# Fitting a nanobody to a thiosulfate sulfurtransferase

How does a binder grip a surface where acidic side chains and backbone polar groups lie beside greasy ones? Each polar group it covers loses water and needs a new partner. This is the problem posed by a site on thiosulfate sulfurtransferase from Robiginitomaculum sp.

Target sequence: MLCLQFRHDMKSRHVNVYEAQELLKTTPDMVVLDLRTADEFEMFYIVDAVNLDCESEFFERRINQLDRDVPYLIHCHSGGRSIKVLELFKEHGFKNITHMDGGLREWMHTELPLISNWSI

Starting nanobody: EVQLVESGGGLVQAGGSLGLSCSASGLTVRYNFMGWYRQAPGKQREFVARISTSGKIRYADTVKGRFTISRDNAKNTVYLQMNSLKPEDTAVYYCSSLSPDAAQYWGQGTLVTVSS

Predicted structure:
């Protein structure tokens, strides 16, 4: 196979939660972009994630304010919302977008780092 | 209104050191991802260093071991200490911020010139 290495692919790609964890370790400027609602985000989220509700009326304006050259790892709860907006990121000139399949639901079934505001 | 103001740029000889500061107003550096990017003439802007809201620090491979990012929450200021400078470090250095709700801001930049 003469394909680009996974890590050098400048196009959008899909990863599972374990591949996402590895990618975060090896991509120092990658930002986790949590596309769930603010209420969902306040309950729990991946360490150092930033929240941008992809169903907000302000979503397109907000992504226009983001740096296009930063690699983003995007997710929602299970992948349904985030997959729908993946092409919108590409249309807005984002150069390195990675979609985490399975979303936070799959992440929560691992021992990977998570911030929770509902400890009991 | 959010403002990020860089200072400390200047001319320095190769092998030397220089400290940059980014003074923030309209946001609290403690609650934001704070970072440094740089852009050399004719090149794309590149990541240098970032400190997250949890305090996690990341560096570009090209500066790791030579540059140190830090913050002083009381002064609402972020720093970049640059040691062992090389001519290829010559660039305009920009302070950046990213809030937990994905609001992004940039400073105006400060020029660093490293002479051989």
């Amino acid at each position: 196979m003469l394909c680009l290495q996974f890590r050098h692919d400048m196009k959008s790609r899909h990863v599972n939660v374990y591949e996402a964890q590895e990618l975060l370790k090896t991509t120092p400027d990658m930002v986790v972009l949590d596309l769930r609602t603010a209420d969902e985000f306040e309950m729990f989220y991946i360490v150092d994630a930033v929240n941008l509700d992809c169903e907000s009326e302000f979503f397109e304006r907000r992504i226009n304010q983001l740096d296009r050259d930063v690699p983003y790892l995007i997710h929602c709860h299970s992948g349904g919302r985030s997959i729908k907006v993946l092409e919108l990121f590409k249309e807005h000139g984002f150069k390195n977008i990675t979609h985490m399949d399975g979303g936070l639901r799959e992440w929560m079934h691992t021992e990977l780092p998570l911030i929770s505001n509902w400890s009991i | 209104e959010v403002q990020l103001v860089e200072s400390g740029g200047g001319l320095v000889q190769a092998g030397g050191s220089l400290g940059l500061s980014c003074s923030a107003s309209g946001l609290t550096v403690r609650y934001n991802f704070m970072g440094w990017y740089r852009q050399a003439p004719g090149k794309q802007r590149e990541f240098v260093a970032r400190i997250s809201t949890s305090g996690k620090i990341r560096y570009a491979d090209t500066v790791k071991g030579r540059f140190t990012i830090s913050r002083d929450n009381a002064k609402n200021t972020v720093y970049l200490q640059m040691n062992s400078l090389k001519p290829e470090d010559t660039a305009v250095y920009y302070c950046s911020s990213l809030s937990p709700d994905a609001a992004q801001y940039w400073g105006q930049g400060t020029l660093v010139t490293v002479s051989s």

All structures and outcomes here come from computer prediction, not measurement. Each design edits the incumbent, the best design so far, and is compared with it. Numbering runs sequentially along each chain rather than by an antibody scheme, and residues belong to the binder unless marked as the target's.

## 1. Positions 54, 58, 59 and 99

Problem: Ser54 hydrogen-bonds to target Asp48, and Arg58 to the backbone of target Leu24. Tyr59 and Ser99 only graze the target. What does p.Ser54Tyr/p.Arg58Met/p.Tyr59Trp/p.Ser99Tyr do?

Solution: Computed binding falls sharply, and no reliable complex emerges. Lost hydrogen bonds or added bulk could be responsible.

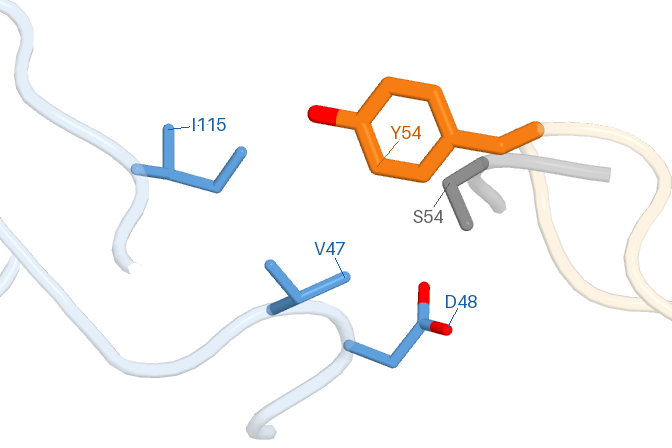
Edit p.Ser54Tyr overlaid on the incumbent's pose near target Val47 and Asp48, with the old side chain gray, the new orange and target residues blue. Throughout, dashed lines are the polar contacts of just the one model drawn; the text goes by what most predictions agree on, which may be fewer bonds.

## 2. Position 100

Problem: Pro100, in CDR3, makes a backbone-to-backbone hydrogen bond with target Asn51. How does p.Pro100Gln fare?

Solution: It is predicted to bind more tightly and becomes the incumbent. Gln100 keeps that bond, rests against target Phe41 and hydrogen-bonds to target Tyr45. Its longer reach and amide tip probably help.

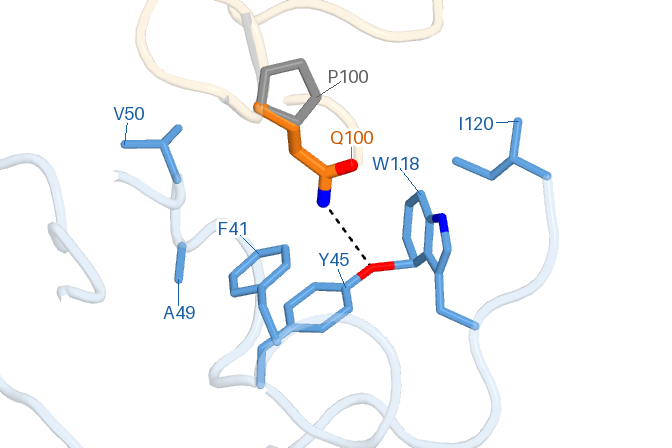
Edit p.Pro100Gln near target Phe41 and Tyr45.

## 3. Position 52

Problem: Ser52, in CDR2, lies against target Asp48 and hydrogen-bonds to it. What follows from p.Ser52Thr?

Solution: Computed binding holds level, so the incumbent stays. Threonine keeps the hydroxyl and both interactions.

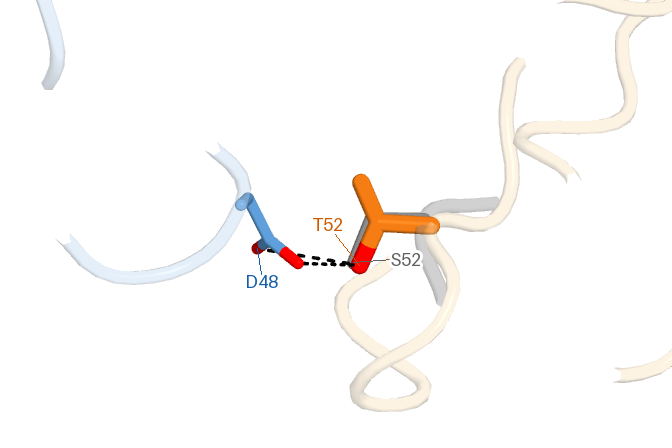
Edit p.Ser52Thr beside target Asp48.

## 4. Positions 59 and 103

Problem: Tyr59 brushes target Pro28, and Ala103 brushes target Arg62. What about p.Tyr59Ile/p.Ala103Ser?

Solution: The design is predicted to bind more weakly. Ser103 gains a hydrogen bond to target Arg62, but Arg50 loses contacts along target Pro28 to Met30, perhaps the costlier change.

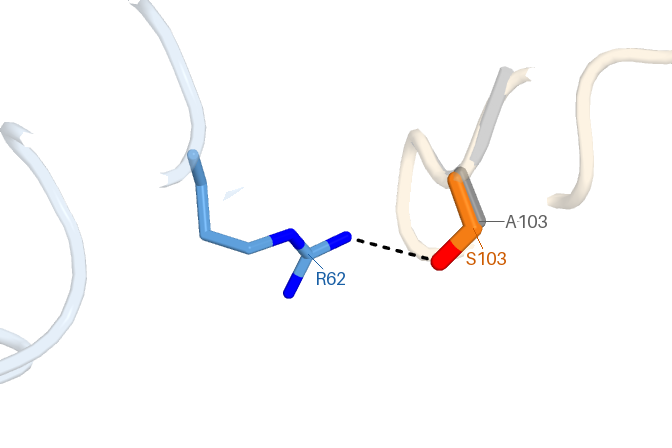
Edit p.Ala103Ser beside target Arg62.

## 5. Position 33

Problem: Phe33, in CDR1, leans on target Asp48 and Val50. What does p.Phe33Arg bring?

Solution: Computed binding barely moves, and the edit is dropped. Arg33 hydrogen-bonds to the backbone of target Asp29 and Met30, while Arg50 and Arg58 each give up a backbone bond. Gains and losses may cancel.

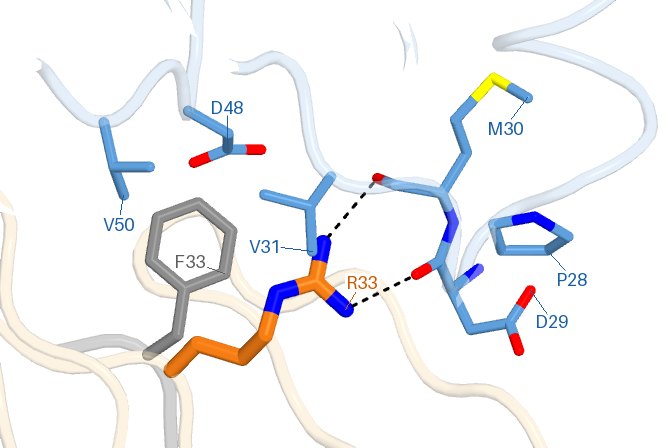
Edit p.Phe33Arg near target Asp29, Met30 and Val31.

## 6. Positions 52 and 101

Problem: Ser52 engages target Asp48, and Asp101's backbone hydrogen-bonds to target Arg62. How does p.Ser52Thr/p.Asp101Thr compare?

Solution: Predicted binding is about the same, and the incumbent stays. Thr101 keeps the backbone bond, which needs no side-chain charge.

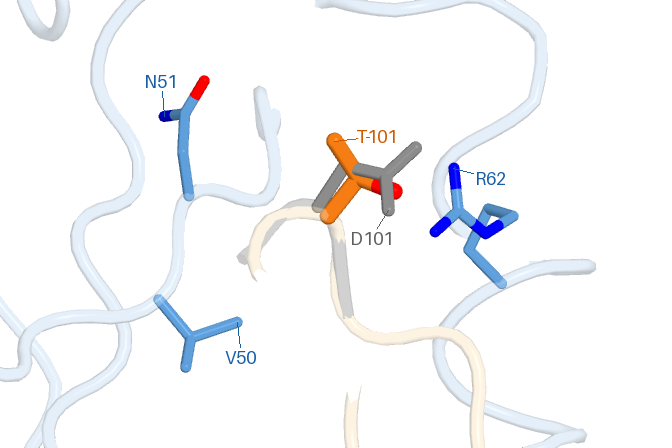
Edit p.Asp101Thr near target Asn51 and Arg62.

## 7. Positions 50 and 101

Problem: Arg50, in CDR2, hydrogen-bonds to the backbone of target Pro28, Asp29 and Met30, and Asp101 holds target Arg62. What happens with p.Arg50Ile/p.Asp101Gly?

Solution: Computed binding goes far down, with no trustworthy pose. Isoleucine's side chain cannot donate hydrogen bonds, and glycine may loosen CDR3; either could matter.

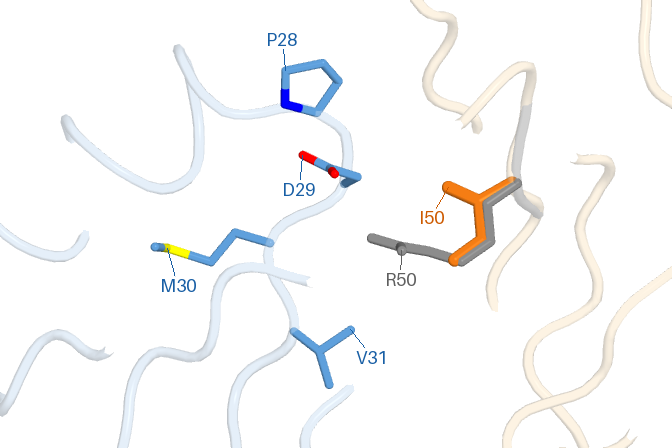
Edit p.Arg50Ile overlaid on the incumbent's pose near target Pro28 to Val31.

## 8. Positions 33, 50, 54 and 101

Problem: Phe33 and Ser54 meet target Asp48, Arg50 the target's Pro28 loop, and Asp101 target Arg62. What comes of p.Phe33Tyr/p.Arg50Gln/p.Ser54Asp/p.Asp101Leu?

Solution: It is predicted to bind far more weakly, and its placement is uncertain. Removing a positive charge and putting an acid beside target Asp48 are both plausible causes.

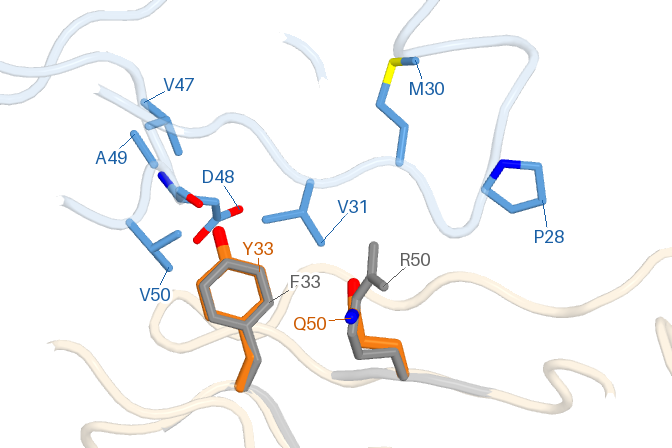
Edits p.Phe33Tyr/p.Arg50Gln overlaid on the incumbent's pose near target Pro28, Met30 and Asp48.

## 9. Position 104

Problem: Gln104, in CDR3, lightly contacts target Gln65 and Asp67. What is the effect of p.Gln104Ser?

Solution: Computed binding drops steeply, leaving no dependable pose. Such light contacts do not explain this, though in some other designs glutamine reaches target Asp67's backbone.

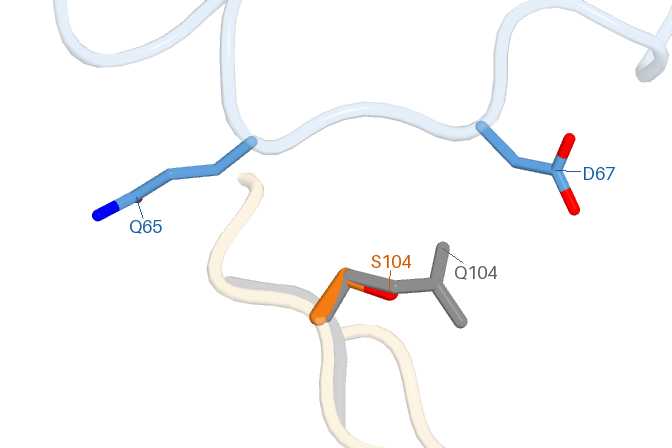
Edit p.Gln104Ser near target Gln65 and Asp67.

## 10. Positions 52, 53, 56 and 58

Problem: Ser52 and Thr53 hydrogen-bond to target Asp48, which Lys56 skims. Arg58 bonds to the backbone of target Leu24 and Lys25. Where does p.Ser52Thr/p.Thr53Ile/p.Lys56Arg/p.Arg58Asn lead?

Solution: Computed binding goes up, making this the incumbent. Arg56 forms a salt bridge with target Asp48, and Asn58 sits against target Pro28. The hydrogen bonds from positions 53 and 58 disappear, as does Gln100's to target Tyr45. No single edit can be credited.

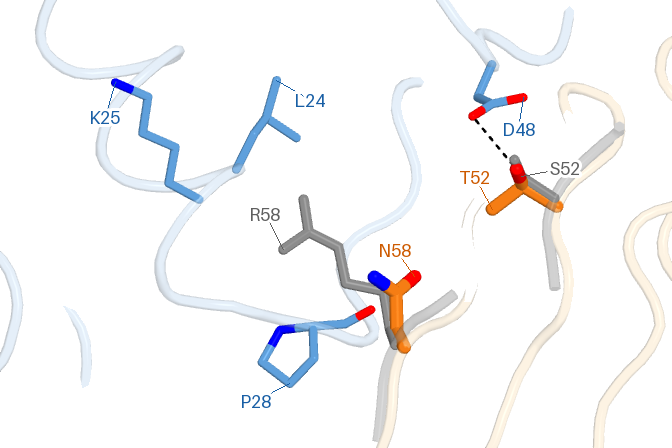
Edits p.Ser52Thr/p.Arg58Asn near target Leu24, Lys25, Pro28 and Asp48.

## 11. Positions 50, 52, 56 and 101

Problem: Arg50 holds the target's backbone, Thr52 and Arg56 engage target Asp48, and Asp101 meets target Arg62. What does p.Arg50Lys/p.Thr52Asp/p.Arg56Ser/p.Asp101Ser do?

Solution: Much weaker binding is predicted, without a credible complex. Asp52 may repel target Asp48, and lysine lacks arginine's broad hydrogen-bonding head.

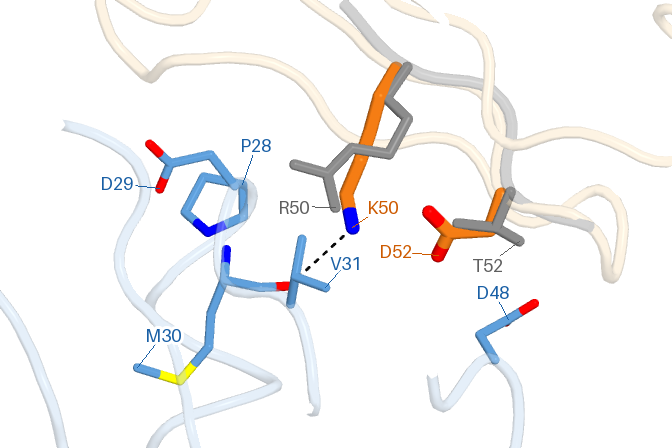
Edits p.Arg50Lys/p.Thr52Asp near target Asp29, Met30 and Asp48.

## 12. Position 59

Problem: Tyr59 just reaches target Pro28. How does p.Tyr59Ile fare alone?

Solution: Computed binding is essentially unchanged, and the incumbent stays. Ile59 is equally peripheral. This points toward Ser103 as the liability in design 4, although the background differs.

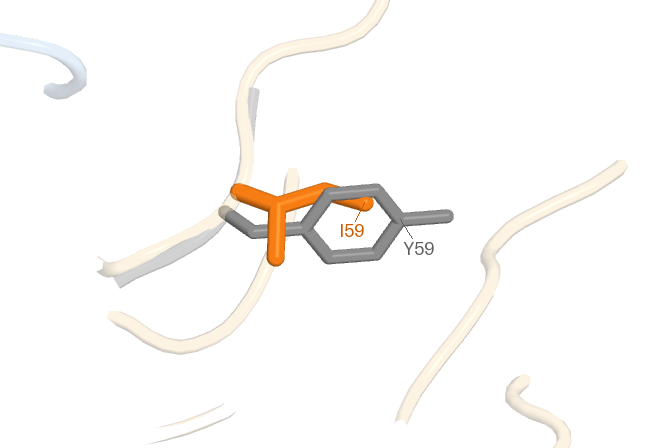
Edit p.Tyr59Ile, with no target residue close enough to draw.

## 13. Position 100

Problem: Gln100 rests on target Phe41 and pairs its backbone with target Asn51. What about p.Gln100Leu?

Solution: It is predicted to bind far more weakly. Leu100 keeps both interactions, so the contacts offer no explanation. Perhaps this spot prefers a polar tip to a branched hydrocarbon.

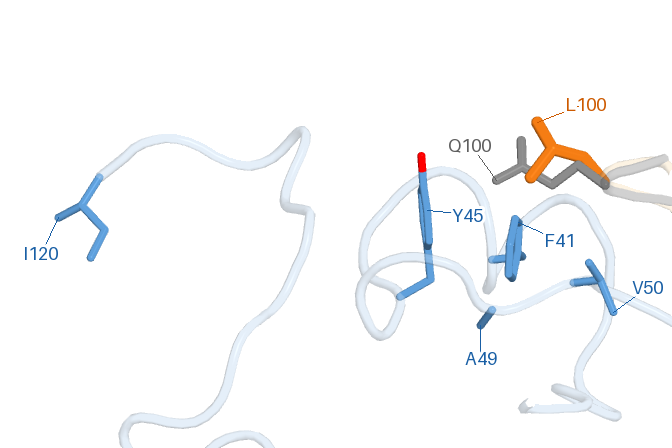
Edit p.Gln100Leu near target Phe41 and Tyr45.

## 14. Position 98

Problem: Leu98, in CDR3, nestles against target Val31 and Val50. What follows from p.Leu98Pro?

Solution: Computed binding plunges, and no pose is convincing. Proline probably gives up hydrophobic contact and may distort the loop's base.

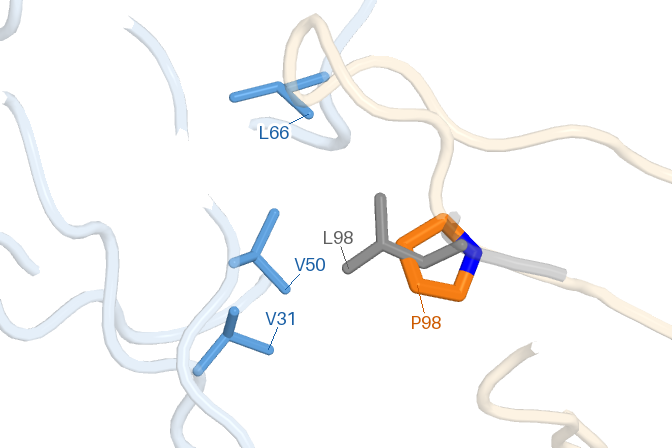
Edit p.Leu98Pro overlaid on the incumbent's pose near target Val31 and Val50.

## 15. Positions 98 and 102

Problem: Leu98 covers those two target valines, and Ala102 touches target Leu52. How does p.Leu98Tyr/p.Ala102Ser compare?

Solution: The design is predicted to bind much more weakly, with no reliable placement. Tyrosine may be too large, or serine too polar, for this greasy patch.

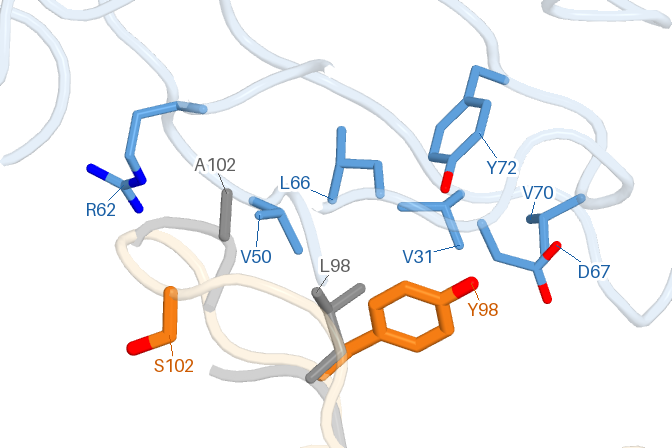
Edits p.Leu98Tyr/p.Ala102Ser overlaid on the incumbent's pose near target Val31, Val50 and Leu66.

## 16. Position 50

Problem: Arg50 now hydrogen-bonds to the backbone of target Asp29 and Met30. What happens with p.Arg50Phe?

Solution: Computed binding goes down. Phe50 lies against target Pro28 and Asp29, but packing apparently cannot replace arginine's hydrogen bonds and charge.

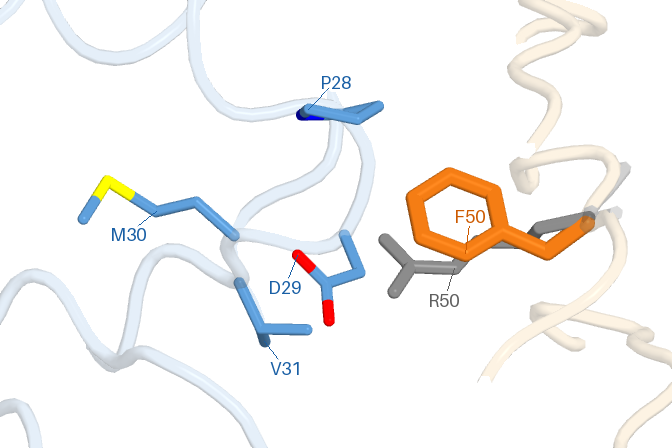
Edit p.Arg50Phe near target Pro28 to Val31.

## 17. Positions 33 and 101

Problem: Phe33 contacts target Asp48 and Val50, and Asp101's backbone holds target Arg62. What does p.Phe33Thr/p.Asp101Thr bring?

Solution: It is predicted to bind far more tightly and becomes the incumbent. Thr33 makes no lasting contact, and Thr101 keeps the backbone bond. Arg56 settles against target Val47, and Gln104 bonds to target Asp67's backbone. Design 6 included Thr101 without gain, so the smaller residue at 33 may let the surfaces settle together, but that edit is untested alone.

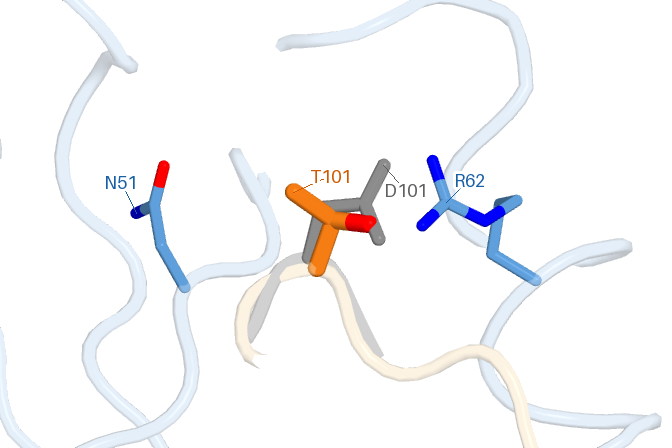
Edit p.Asp101Thr near target Asn51 and Arg62.

## 18. Positions 56 and 99

Problem: Arg56 lies along target Val47, and Ser99 grazes target Val50. What comes of p.Arg56Phe/p.Ser99Ile?

Solution: Computed binding falls a long way, and the pose is uncertain. Design 1 also enlarged Ser99, so crowding there is possible but unproven.

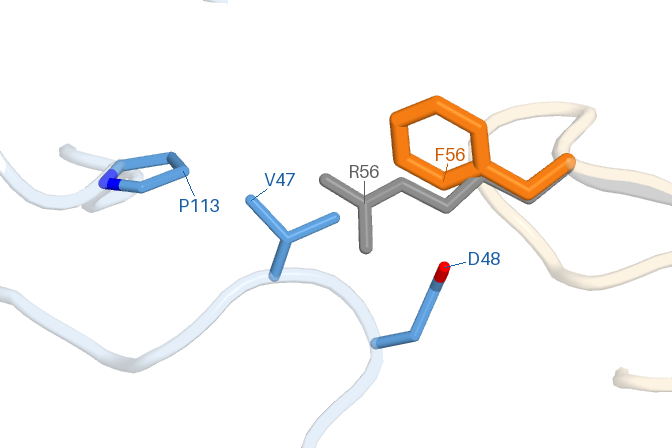
Edit p.Arg56Phe overlaid on the incumbent's pose near target Val47, Asp48 and Pro113.

## 19. Positions 53 and 56

Problem: Ile53 skims target Asp48, and Arg56 leans on target Val47. What is the effect of p.Ile53Thr/p.Arg56Ser?

Solution: Predicted binding stays about level, and the incumbent remains. Thr53 regains its hydrogen bond to target Asp48, perhaps offsetting the packing that Ser56 gives up.

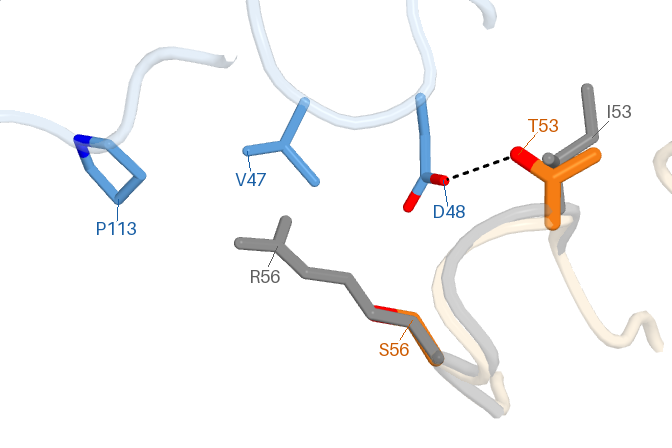
Edits p.Ile53Thr/p.Arg56Ser near target Val47 and Asp48.

## What this target wants

The best is design 17, predicted to bind far more tightly than the start. It carries p.Phe33Thr/p.Ser52Thr/p.Thr53Ile/p.Lys56Arg/p.Arg58Asn/p.Pro100Gln/p.Asp101Thr.

Final sequence: EVQLVESGGGLVQAGGSLGLSCSASGLTVRYNTMGWYRQAPGKQREFVARITISGRINYADTVKGRFTISRDNAKNTVYLQMNSLKPEDTAVYYCSSLSQTAAQYWGQGTLVTVSS

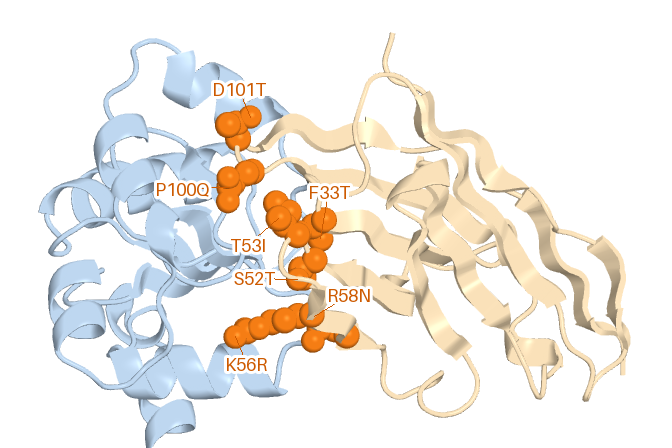
The final complex, with the target pale blue, the binder pale orange and side chains that differ from the start as orange spheres.

The predictions favor arginine at 50 for the target's Pro28 to Met30 backbone, small hydroxyl side chains at 52 and 54 for target Asp48, and leucine at 98 for target Val31 and Val50. They favor glutamine at 100, beside target Phe41, and at 104, beside target Asp67, with threonines at 33 and 101 as a pair. Framework Arg45 and Phe47, never edited, complete the modelled interface at target Asp67 and Pro28.

The predictions argue against replacing Arg50, shortening Gln104, and placing leucine at 100 or proline at 98. Acids facing target Asp48 and bulk at 99 also look risky, though that evidence comes only from combined edits.